# Substitutions in an antibody Fv modelled against a putative gamma-glutamylcyclotransferase

Target, a putative gamma-glutamylcyclotransferase from Leotiomycetes: MDSFSGSSSAAKIVDDDNKKQIYSPPTGKPPSDHKANRNIMLEKFQANAKPSLGQYTYIPKPFFFYGSLTDPQRLQEVLQLPTPPALKPARVKSYKIMLWGQYPALVDGPTNSYVDGMACVVETEKQQEMLEHYETTVYSVEGIRITIEGEEVAGRTFMWAGDPTELMGGTWSLEEWENGVEEEMASHFRALED

Starting Fv, numbered sequentially along each chain: VH: QVQLKESGPGLVAPSQSLSITCTVSGFSLSLSLVHWVRQPPGKGLEWLGIIMIPGPTLYDSALMSRLSISKDNSKSQVFLKMNSLQSTDTAMYYCASSVLTPEELENYWGQGTLVTVSA VL: DVLMTQTPLSLPVSLGDQASISCRSSQIPQHKNQKNYLEWYLQKPGQSPKLLIYKVSNRASGVPDRFSGSGSGTDFTLKISGVEAEDLGVYYCFQELGTKYTFGGGTQLEIK

Predicted complex (target, then binder):
Amino acid sequence: MDSFSGSSSAAKIVDDDNKKQIYSPPTGKPPSDHKANRNIMLEKFQANAKPSLGQYTYIPKPFFFYGSLTDPQRLQEVLQLPTPPALKPARVKSYKIMLWGQYPALVDGPTNSYVDGMACVVETEKQQEMLEHYETTVYSVEGIRITIEGEEVAGRTFMWAGDPTELMGGTWSLEEWENGVEEEMASHFRALED
Amino acid sequence: QVQLKESGPGLVAPSQSLSITCTVSGFSLSLSLVHWVRQPPGKGLEWLGIIMIPGPTLYDSALMSRLSISKDNSKSQVFLKMNSLQSTDTAMYYCASSVLTPEELENYWGQGTLVTVSA
Amino acid sequence: DVLMTQTPLSLPVSLGDQASISCRSSQIPQHKNQKNYLEWYLQKPGQSPKLLIYKVSNRASGVPDRFSGSGSGTDFTLKISGVEAEDLGVYYCFQELGTKYTFGGGTQLEIK
């Protein structure tokens, strides 16, 4: 009767010792109807449903990006598009960025805070699934209000869904992330040179 | 067609290091997660770690001090290194990947490579 | 650390039987919206594992509809309605809980 303790470690960048973390409180969205089960059923339906349902169609929505997917070429690659998508400058209010290693994580922030990023419409449910695969299980798709060109619209974003104690304070930029990735890869290859 | 193939040393002495290469063909490594998994003879599957698209590398917490996973997208190769081998590290070593395409989720495993740690 | 307890260790069946395999995790999601995904794999003798079920209940490409997965929280079940000879082998559950990845101990499905 063997037990497999295939325990996984906390997410780490190679050679990273970022144990300092700032807990963010979870976002509580109250149910909007008379049955407490409706949100649970929708989440299970979306998580388990295939496009084979026929009568339910995906409604295209703007997605707010604030990390590596603000690079149009990377977003093109992930979505397997023939040309880079047109991203527009965008902002979300009452959120802040925390860091998971070198990766940004969107969490609840004070009422007067905001995060600047980029937005584009995700046209199909399959495209959303491809983004979810890229972001993995530590982020979840959540509804959000996005300001694009001065107009506030309903949209979606990837919000932190991992362990809040793994998050640390700091700022993130695409340029810094690209430089840090290059340094990490160089250090990683040097460590393999036995 | 899609293929993952592990290439390792076969027989390794105790206290030495293990290096295994997973060579990928038929899909883009830059769009794929790769897991490393091992299976000691006659025993179950043990997860070792994952390297993501472009993303963090994660390891089994008990083994992380001895493990290193890296990749080279241009060569379509993923590398596993494990230091300080002991006989209990004798196992079949696999690389595995899931690829989400517009059509379906595809999951692929290499055939595995046996590594025996013996004097 | 997460432990995945898989039962039974051995499941003898006759062809055409219904089979049920359980997997229990030592840990539940600890944070709102934390993802908790479970996969099922079949490993036939001398072969690499093959994915059957992902995200608890979704069948992988090419997997017959006699396989169904269910569960939530800490308890997950794989059911096989009408076991066929090609279904024999060792079944593993595999949990993805945030950044933790854990295989169960395996269940041998074999002929009585």
């Amino acid at each position: 009767m063997d037990s497999f303790s295939g325990s996984s470690s906390a997410a780490k960048i190679v050679d990273d010792d970022n144990k300092k973390q700032i807990y963010s409180p979870p976002t509580g969205k109250p149910p909007s109807d008379h049955k407490a089960n409706r949100n649970i059923m929708l989440e299970k339906f979306q998580a388990n449903a295939k496009p084979s349902l026929g009568q339910y169609t995906y409604i295209p929505k703007p997605f707010f990006f604030y990390g590596s997917l603000t690079d149009p070429q990377r977003l093109q690659e992930v979505l397997q598009l023939p040309t880079p998508p047109a991203l527009k400058p965008a902002r979300v209010k009452s959120y802040k960025i925390m860091l998971w290693g070198q990766y940004p994580a969107l969490v609840d922030g004070p009422t007067n805070s905001y995060v600047d990023g980029m937005a584009c419409v995700v046209e199909t449910e399959k495209q959303q699934e491809m983004l979810e695969h890229y972001e993995t299980t530590v982020y979840s798709v959540e509804g959000i209000r996005i300001t694009i060109e001065g107009e506030e619209v309903a949209g979606r974003t990837f919000m932190w869904a991992g362990d809040p104690t793994e998050l640390m304070g700091g700022t993130w930029s695409l340029e810094e992330w690209e430089n840090g990735v290059e340094e990490e890869m160089a250090s990683h290859f040097r460590a393999l040179e036995d | 067609q899609v293929q993952l193939k592990e290439s390792g040393p076969g027989l390794v002495a105790p206290s030495q290091s293990l290096s295994i290469t997973c060579t990928v063909s038929g899909f883009s490594l830059s769009l794929s997660l790769v897991h490393w998994v091992r299976q000691p003879p006659g025993k179950g599957l043990e997860w070792l770690g994952i390297i993501m698209i472009p993303g963090p590398t994660l390891y089994d917490s008990a083994l992380m001090s001895r493990l290193s996973i890296s990749k080279d997208n241009s060569k379509s190769q993923v590398f596993l290194k494990m230091n300080s081998l002991q006989s209990t590290d004798t196992a079949m070593y696999y690389c595995a990947s899931s690829v989400l395409t517009p059509e379906e989720l595809e999951n692929y495993w290499g055939q595995g490579t046996l590594v025996t740690v013996s004097a | 650390d997460v432990l995945m307890t898989q039962t039974p260790l051995s499941l003898p069946v006759s062809l055409g039987d219904q089979a049920s395999i359980s997997c229990r995790s030592s840990q539940i999601p600890q944070h709102k919206n934390q993802k908790n995904y479970l996969e099922w794999y079949l490993q036939k003798p001398g072969q690499s594992p093959k994915l059957l079920i992902y995200k608890v209940s979704n069948r992988a490409s090419g997997v017959p509809d006699r396989f169904s997965g269910s569960g939530s929280g800490t308890d997950f079940t794989l059911k096989i309605s009408g076991v066929e000879a090609e279904d024999l082998g060792v079944y593993y559950c595999f949990q993805e809980l945030g950044t933790k990845y854990t295989f169960g101990g395996g269940t041998q499905l074999e002929i009585k």

All structures and all effects of substitutions described here come from computational prediction, not measurement.

## 1. Heavy L33E and light K35E

Heavy Leu33 in CDR-H1 rests against target Thr136, and light Lys35 in CDR-L1 lies against target Thr137 and Ser140. Replacing both with glutamate is predicted to diminish binding sharply, so the starting design remains the template. No reliable pose emerges. Added negative charge may be unwelcome near target Glu132 and Glu142, although neither substitution is tested alone.

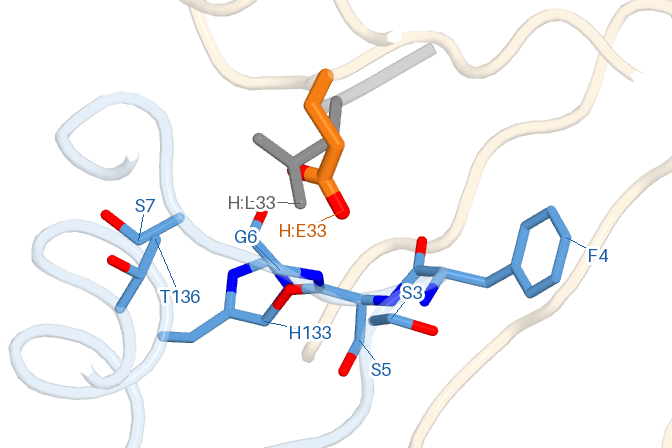
Heavy L33E near target His133 and Thr136, with the old side chain gray, the new one orange and target residues blue. Each close-up shows one of several predicted models, with close polar atoms joined by dashes; the discussion ignores those that don't recur across predictions.

## 2. Heavy L100I

Heavy Leu100 in CDR-H3 sits against target Glu129, Met130 and His133. Isoleucine here is predicted to boost binding, and this candidate becomes the template. In a shifted pose, Ile100 keeps that packing and adds a backbone hydrogen bond to target Gln80, while light His31 reaches target Gly162. The β-branched side chain may favor a loop shape that fits the target helix better without giving up hydrophobic surface.

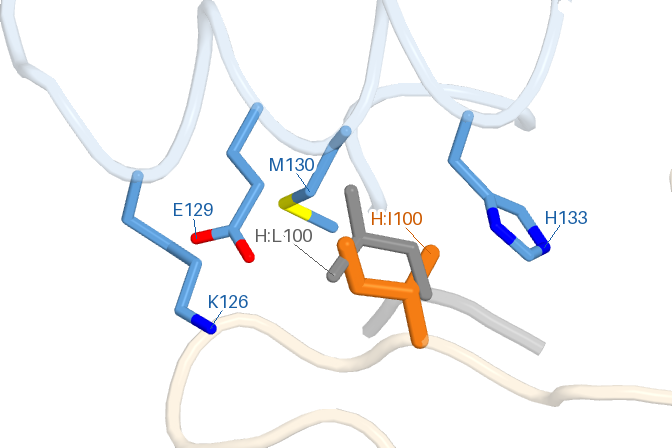
Heavy L100I with target Lys126, Glu129, Met130 and His133, the old binder superposed on the new pose.

## 3. Heavy T101V

Heavy Thr101, next along CDR-H3, only grazes target Gln80, Lys126 and Met130. Valine is predicted to diminish binding severely and is not kept. The complex can no longer be placed with confidence, which such light contacts do not explain. Because valine resembles threonine in shape, the lost hydroxyl may matter, perhaps by supporting the loop.

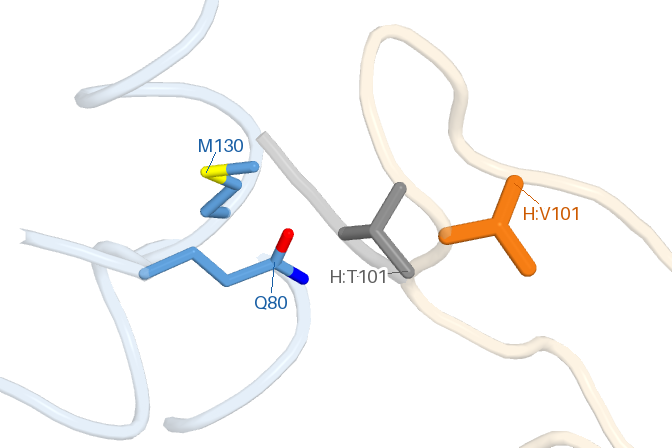
Heavy T101V beside target Gln80 and Met130.

## 4. Heavy G55L and T101D

Heavy Gly55 in CDR-H2 forms a backbone hydrogen bond with target Tyr103, while heavy Thr101 brushes target Gln80, Lys126 and Met130. Together, the substitutions are predicted to diminish binding greatly, and the template stands. Again there is no dependable pose. Losing Thr101 could suffice, as in candidate 3, but leucine may also strain a turn suited to glycine.

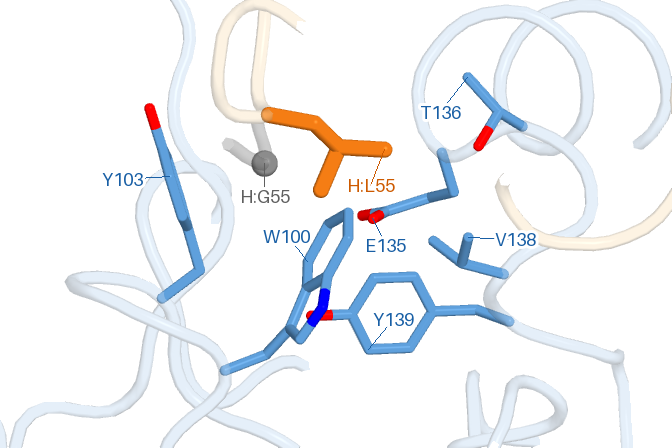
Heavy G55L among target Trp100, Tyr103, Glu135 and Thr136.

## 5. Heavy L33N and light E96M

In the template, heavy Leu33 makes only marginal contact with target His133 and Thr136, and light Glu96 in CDR-L3 lies against target Thr137. This pair is predicted to boost binding, and both substitutions are carried forward.

Asn33 hydrogen-bonds to the backbone of target His133, whereas Met96 just skims Thr137. As the pose shifts, light Thr99 and Tyr101 gain hydrogen bonds to target Glu166 and Thr137, respectively, and heavy Pro102 meets target Gln80. Light His31 leaves target Gly162, Asp163 and Pro164. Both the new amide and the removal of a negative charge plausibly suit this acidic surface, but their contributions cannot be separated.

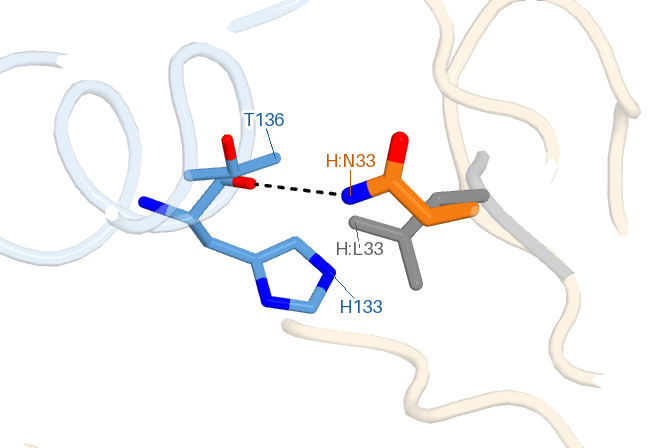
Heavy L33N with target His133 and Thr136, the old binder superposed on the new pose.

## 6. Heavy P54I and light K100L

Heavy Pro54 in CDR-H2 nestles against target Tyr103 and Tyr134, with a backbone hydrogen bond to Tyr103. Light Lys100 in CDR-L3 has no consistent target partner. Predicted binding is essentially unchanged, and neither substitution is adopted. In a different pose, Ile54 touches both tyrosines and target Glu135 but lacks the hydrogen bond, while Leu100 meets target Ala10. The added packing may merely offset what is lost.

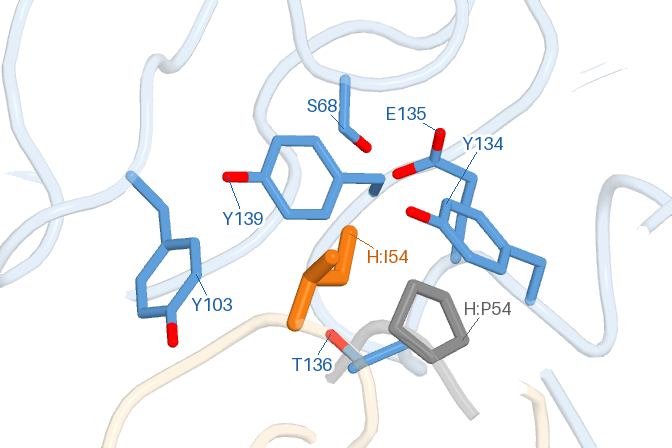
Heavy P54I near target Tyr103, Tyr134 and Glu135.

## 7. Heavy L58Y

Heavy Leu58 in CDR-H2 contacts target Phe4 and Trp100. Tyrosine is predicted neither to boost nor to diminish binding appreciably, so leucine stays. Tyr58 both packs against and hydrogen-bonds to target Trp100 and Glu166. However, the pose moves, breaking the hydrogen bonds from heavy Asn33 to target His133 and from light Thr99 to target Glu166. The larger side chain seems to exchange one set of interactions for another.

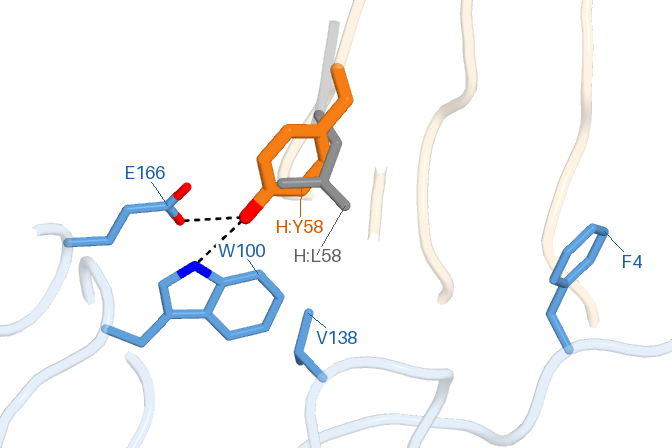
Heavy L58Y with target Phe4, Trp100, Val138 and Glu166.

## 8. Light Y54F

Light Tyr54, a framework residue, hydrogen-bonds to target Glu129. Removing its hydroxyl leaves predicted binding about level, and the template is retained. Phe54 makes no lasting target contact, but a shift lets heavy Ser30 hydrogen-bond to target Glu77 and heavy Ile100 reach target Lys126. The original bond therefore appears replaceable.

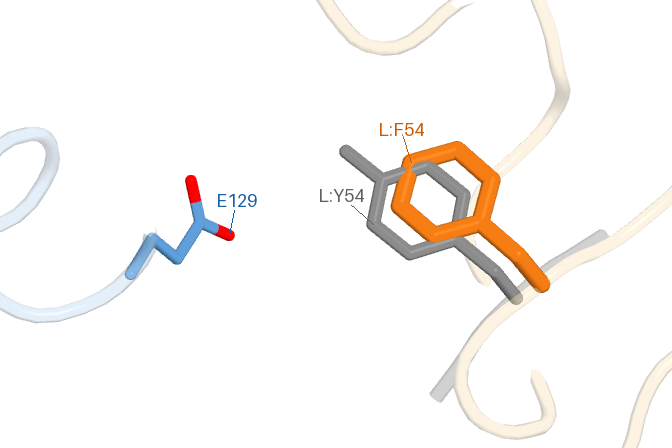
Light Y54F beside target Glu129.

## 9. Heavy S30V and Y59Q

Heavy Ser30 in CDR-H1 lightly touches target Arg74 and Tyr134, and heavy Tyr59 in CDR-H2 grazes target Ser3. The pair has little predicted effect on binding and is set aside. Neither new residue engages the target consistently, suggesting that both positions are peripheral. In the shifted pose, the salt bridge from light Lys55 moves from target Glu132 to Glu129.

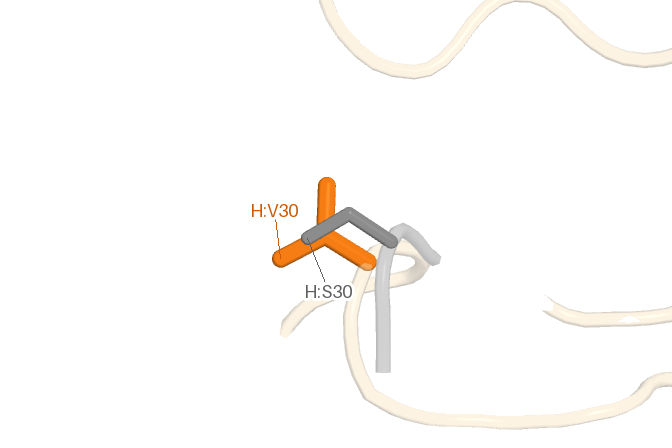
Heavy S30V with the old binder superposed on the new pose and no target residue near enough to draw.

## 10. Heavy G55N

Heavy Gly55 now only skirts target Trp100 and Tyr103. With asparagine, binding is predicted to hold steady, and the template keeps glycine. Asn55 hydrogen-bonds through its backbone to target Tyr103, and also bonds to target Thr136 and the Glu135 backbone. Meanwhile, heavy Met52 loses target Trp100 and heavy Pro102 loses target Gln80. Asparagine can adopt glycine-like backbone angles, which may explain why it is tolerated, but its gains seem to be cancelled elsewhere.

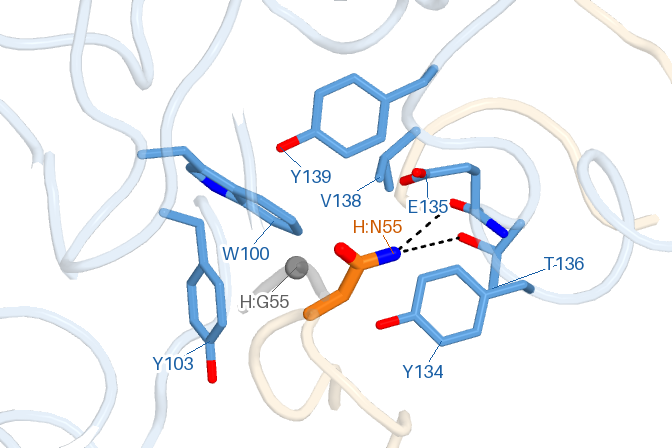
Heavy G55N among target Trp100, Tyr103, Glu135 and Thr136.

## 11. Heavy E104T

Heavy Glu104 in CDR-H3 has only a glancing contact with target Lys126. Threonine makes no appreciable difference to predicted binding and is not carried forward. Thr104 touches Lys126 just as lightly, so charge pairing here probably contributes little.

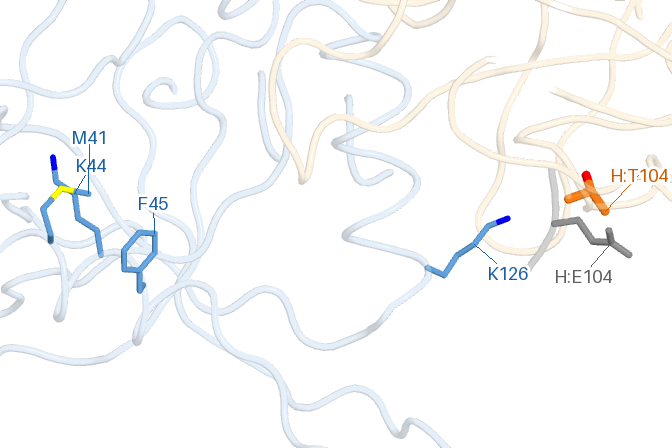
Heavy E104T near target Lys44, Phe45 and Lys126.

## 12. Heavy P56E and I100P

Heavy Pro56 in CDR-H2 lies against target Trp100 and Tyr103. Heavy Ile100 covers target Glu129, Met130 and His133 and bonds through its backbone to target Gln80. Substituting both is predicted to diminish binding substantially, so the template is unchanged.

Glu56 keeps the aromatic contacts and adds a backbone hydrogen bond to Tyr103. Pro100 retains only His133, and neighboring heavy Pro102 loses target Gln80 and Met130. Proline, with its constrained ring and no backbone NH, may distort CDR-H3, although a cost from placing glutamate against aromatic rings cannot be excluded.

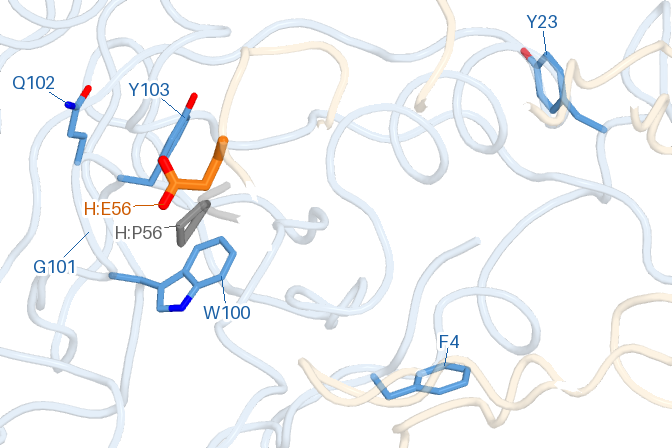
Heavy P56E beside target Trp100 and Tyr103.

## 13. Heavy M52P and E104G

Heavy Met52 in CDR-H2 packs against target Trp100 and Thr136, while heavy Glu104 brushes target Lys126. These substitutions are predicted to diminish binding markedly and are discarded. Neither new residue holds a target contact, and the shift separates heavy Pro102 from target Gln80 and Met130. Proline probably removes useful packing and disturbs CDR-H2. Glycine may also loosen CDR-H3, even though threonine is tolerated at that position.

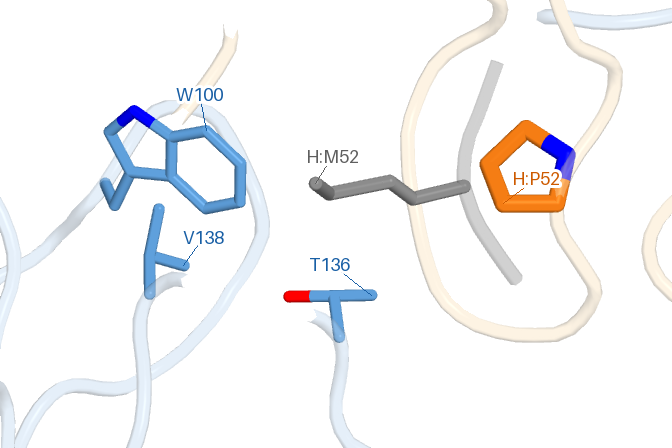
Heavy M52P with target Trp100, Thr136 and Val138.

## 14. Heavy P54A and S98D

Heavy Pro54 contacts target Tyr103 and Tyr134, with a backbone hydrogen bond to the former. Heavy Ser98 in CDR-H3 bonds through its backbone to target His133. The combination is predicted to boost binding and becomes the template.

Ala54 keeps only Tyr134, and Asp98 preserves the bond to His133. In the shifted pose, heavy Ile100 gains target Lys126, light Thr99 gains target Val138, and light Lys55 switches from target Glu132 to Glu129. Similar changes occur in neutral candidates, so the contacts do not explain the improvement, and neither substitution can be credited alone.

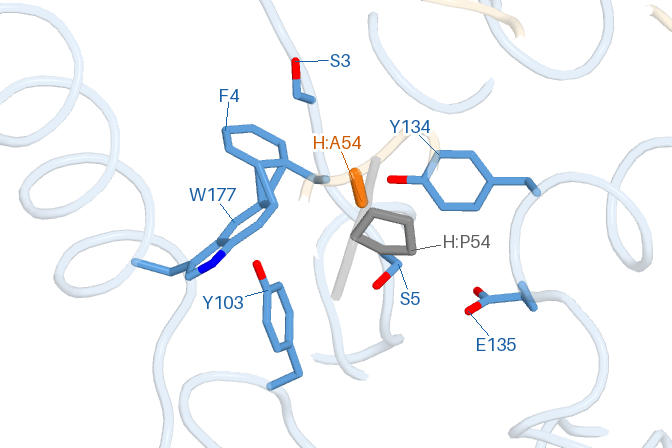
Heavy P54A near target Tyr103, Tyr134 and Trp177.

## Final design

Candidate 14 is the best overall, carrying heavy L33N, P54A, S98D and L100I with light E96M. Its interface is modelled confidently, and its binding is predicted to be far stronger than that of the starting design.

Final sequence: VH: QVQLKESGPGLVAPSQSLSITCTVSGFSLSLSNVHWVRQPPGKGLEWLGIIMIAGPTLYDSALMSRLSISKDNSKSQVFLKMNSLQSTDTAMYYCASDVITPEELENYWGQGTLVTVSA VL: DVLMTQTPLSLPVSLGDQASISCRSSQIPQHKNQKNYLEWYLQKPGQSPKLLIYKVSNRASGVPDRFSGSGSGTDFTLKISGVEAEDLGVYYCFQMLGTKYTFGGGTQLEIK

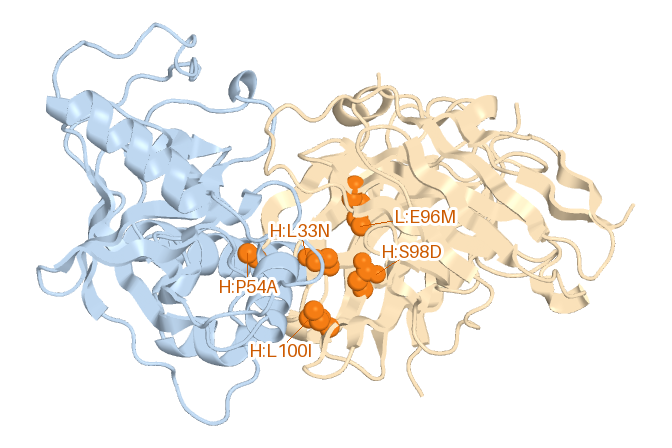
The final complex, with the target pale blue, the binder pale orange and side chains that differ from the start as orange spheres.

## What the predictions favor

The target helix bearing Lys126, Glu129, Met130 and His133 is held by CDR-H3. The predictions favor isoleucine at heavy 100 and threonine at heavy 101, with heavy Pro102 against target Gln80 and Met130. A neutral amide at heavy 33 and the backbone of heavy Asp98 supply hydrogen bonds to target His133.

Target Trp100, Tyr103, Tyr134 and Val138 take nonpolar packing from heavy Met52, Ile53, Ala54, Pro56 and Leu58. The light chain supplies polar partners: Lys35 and Lys55 for target Glu132 and Glu129, His31 and Asn33 for target Glu142, Thr99 for target Glu166, and Tyr101 and the Gly98 backbone for target Thr137.

The clearest change to avoid is replacing heavy Thr101. Evidence from paired substitutions also argues against glutamate at heavy 33 or light 35 and proline at heavy 52 or 100, and leaves heavy G55L, P56E and E104G suspect. Extra hydrogen bonds at heavy 55 or 58 bring no predicted gain, apparently because they displace existing contacts.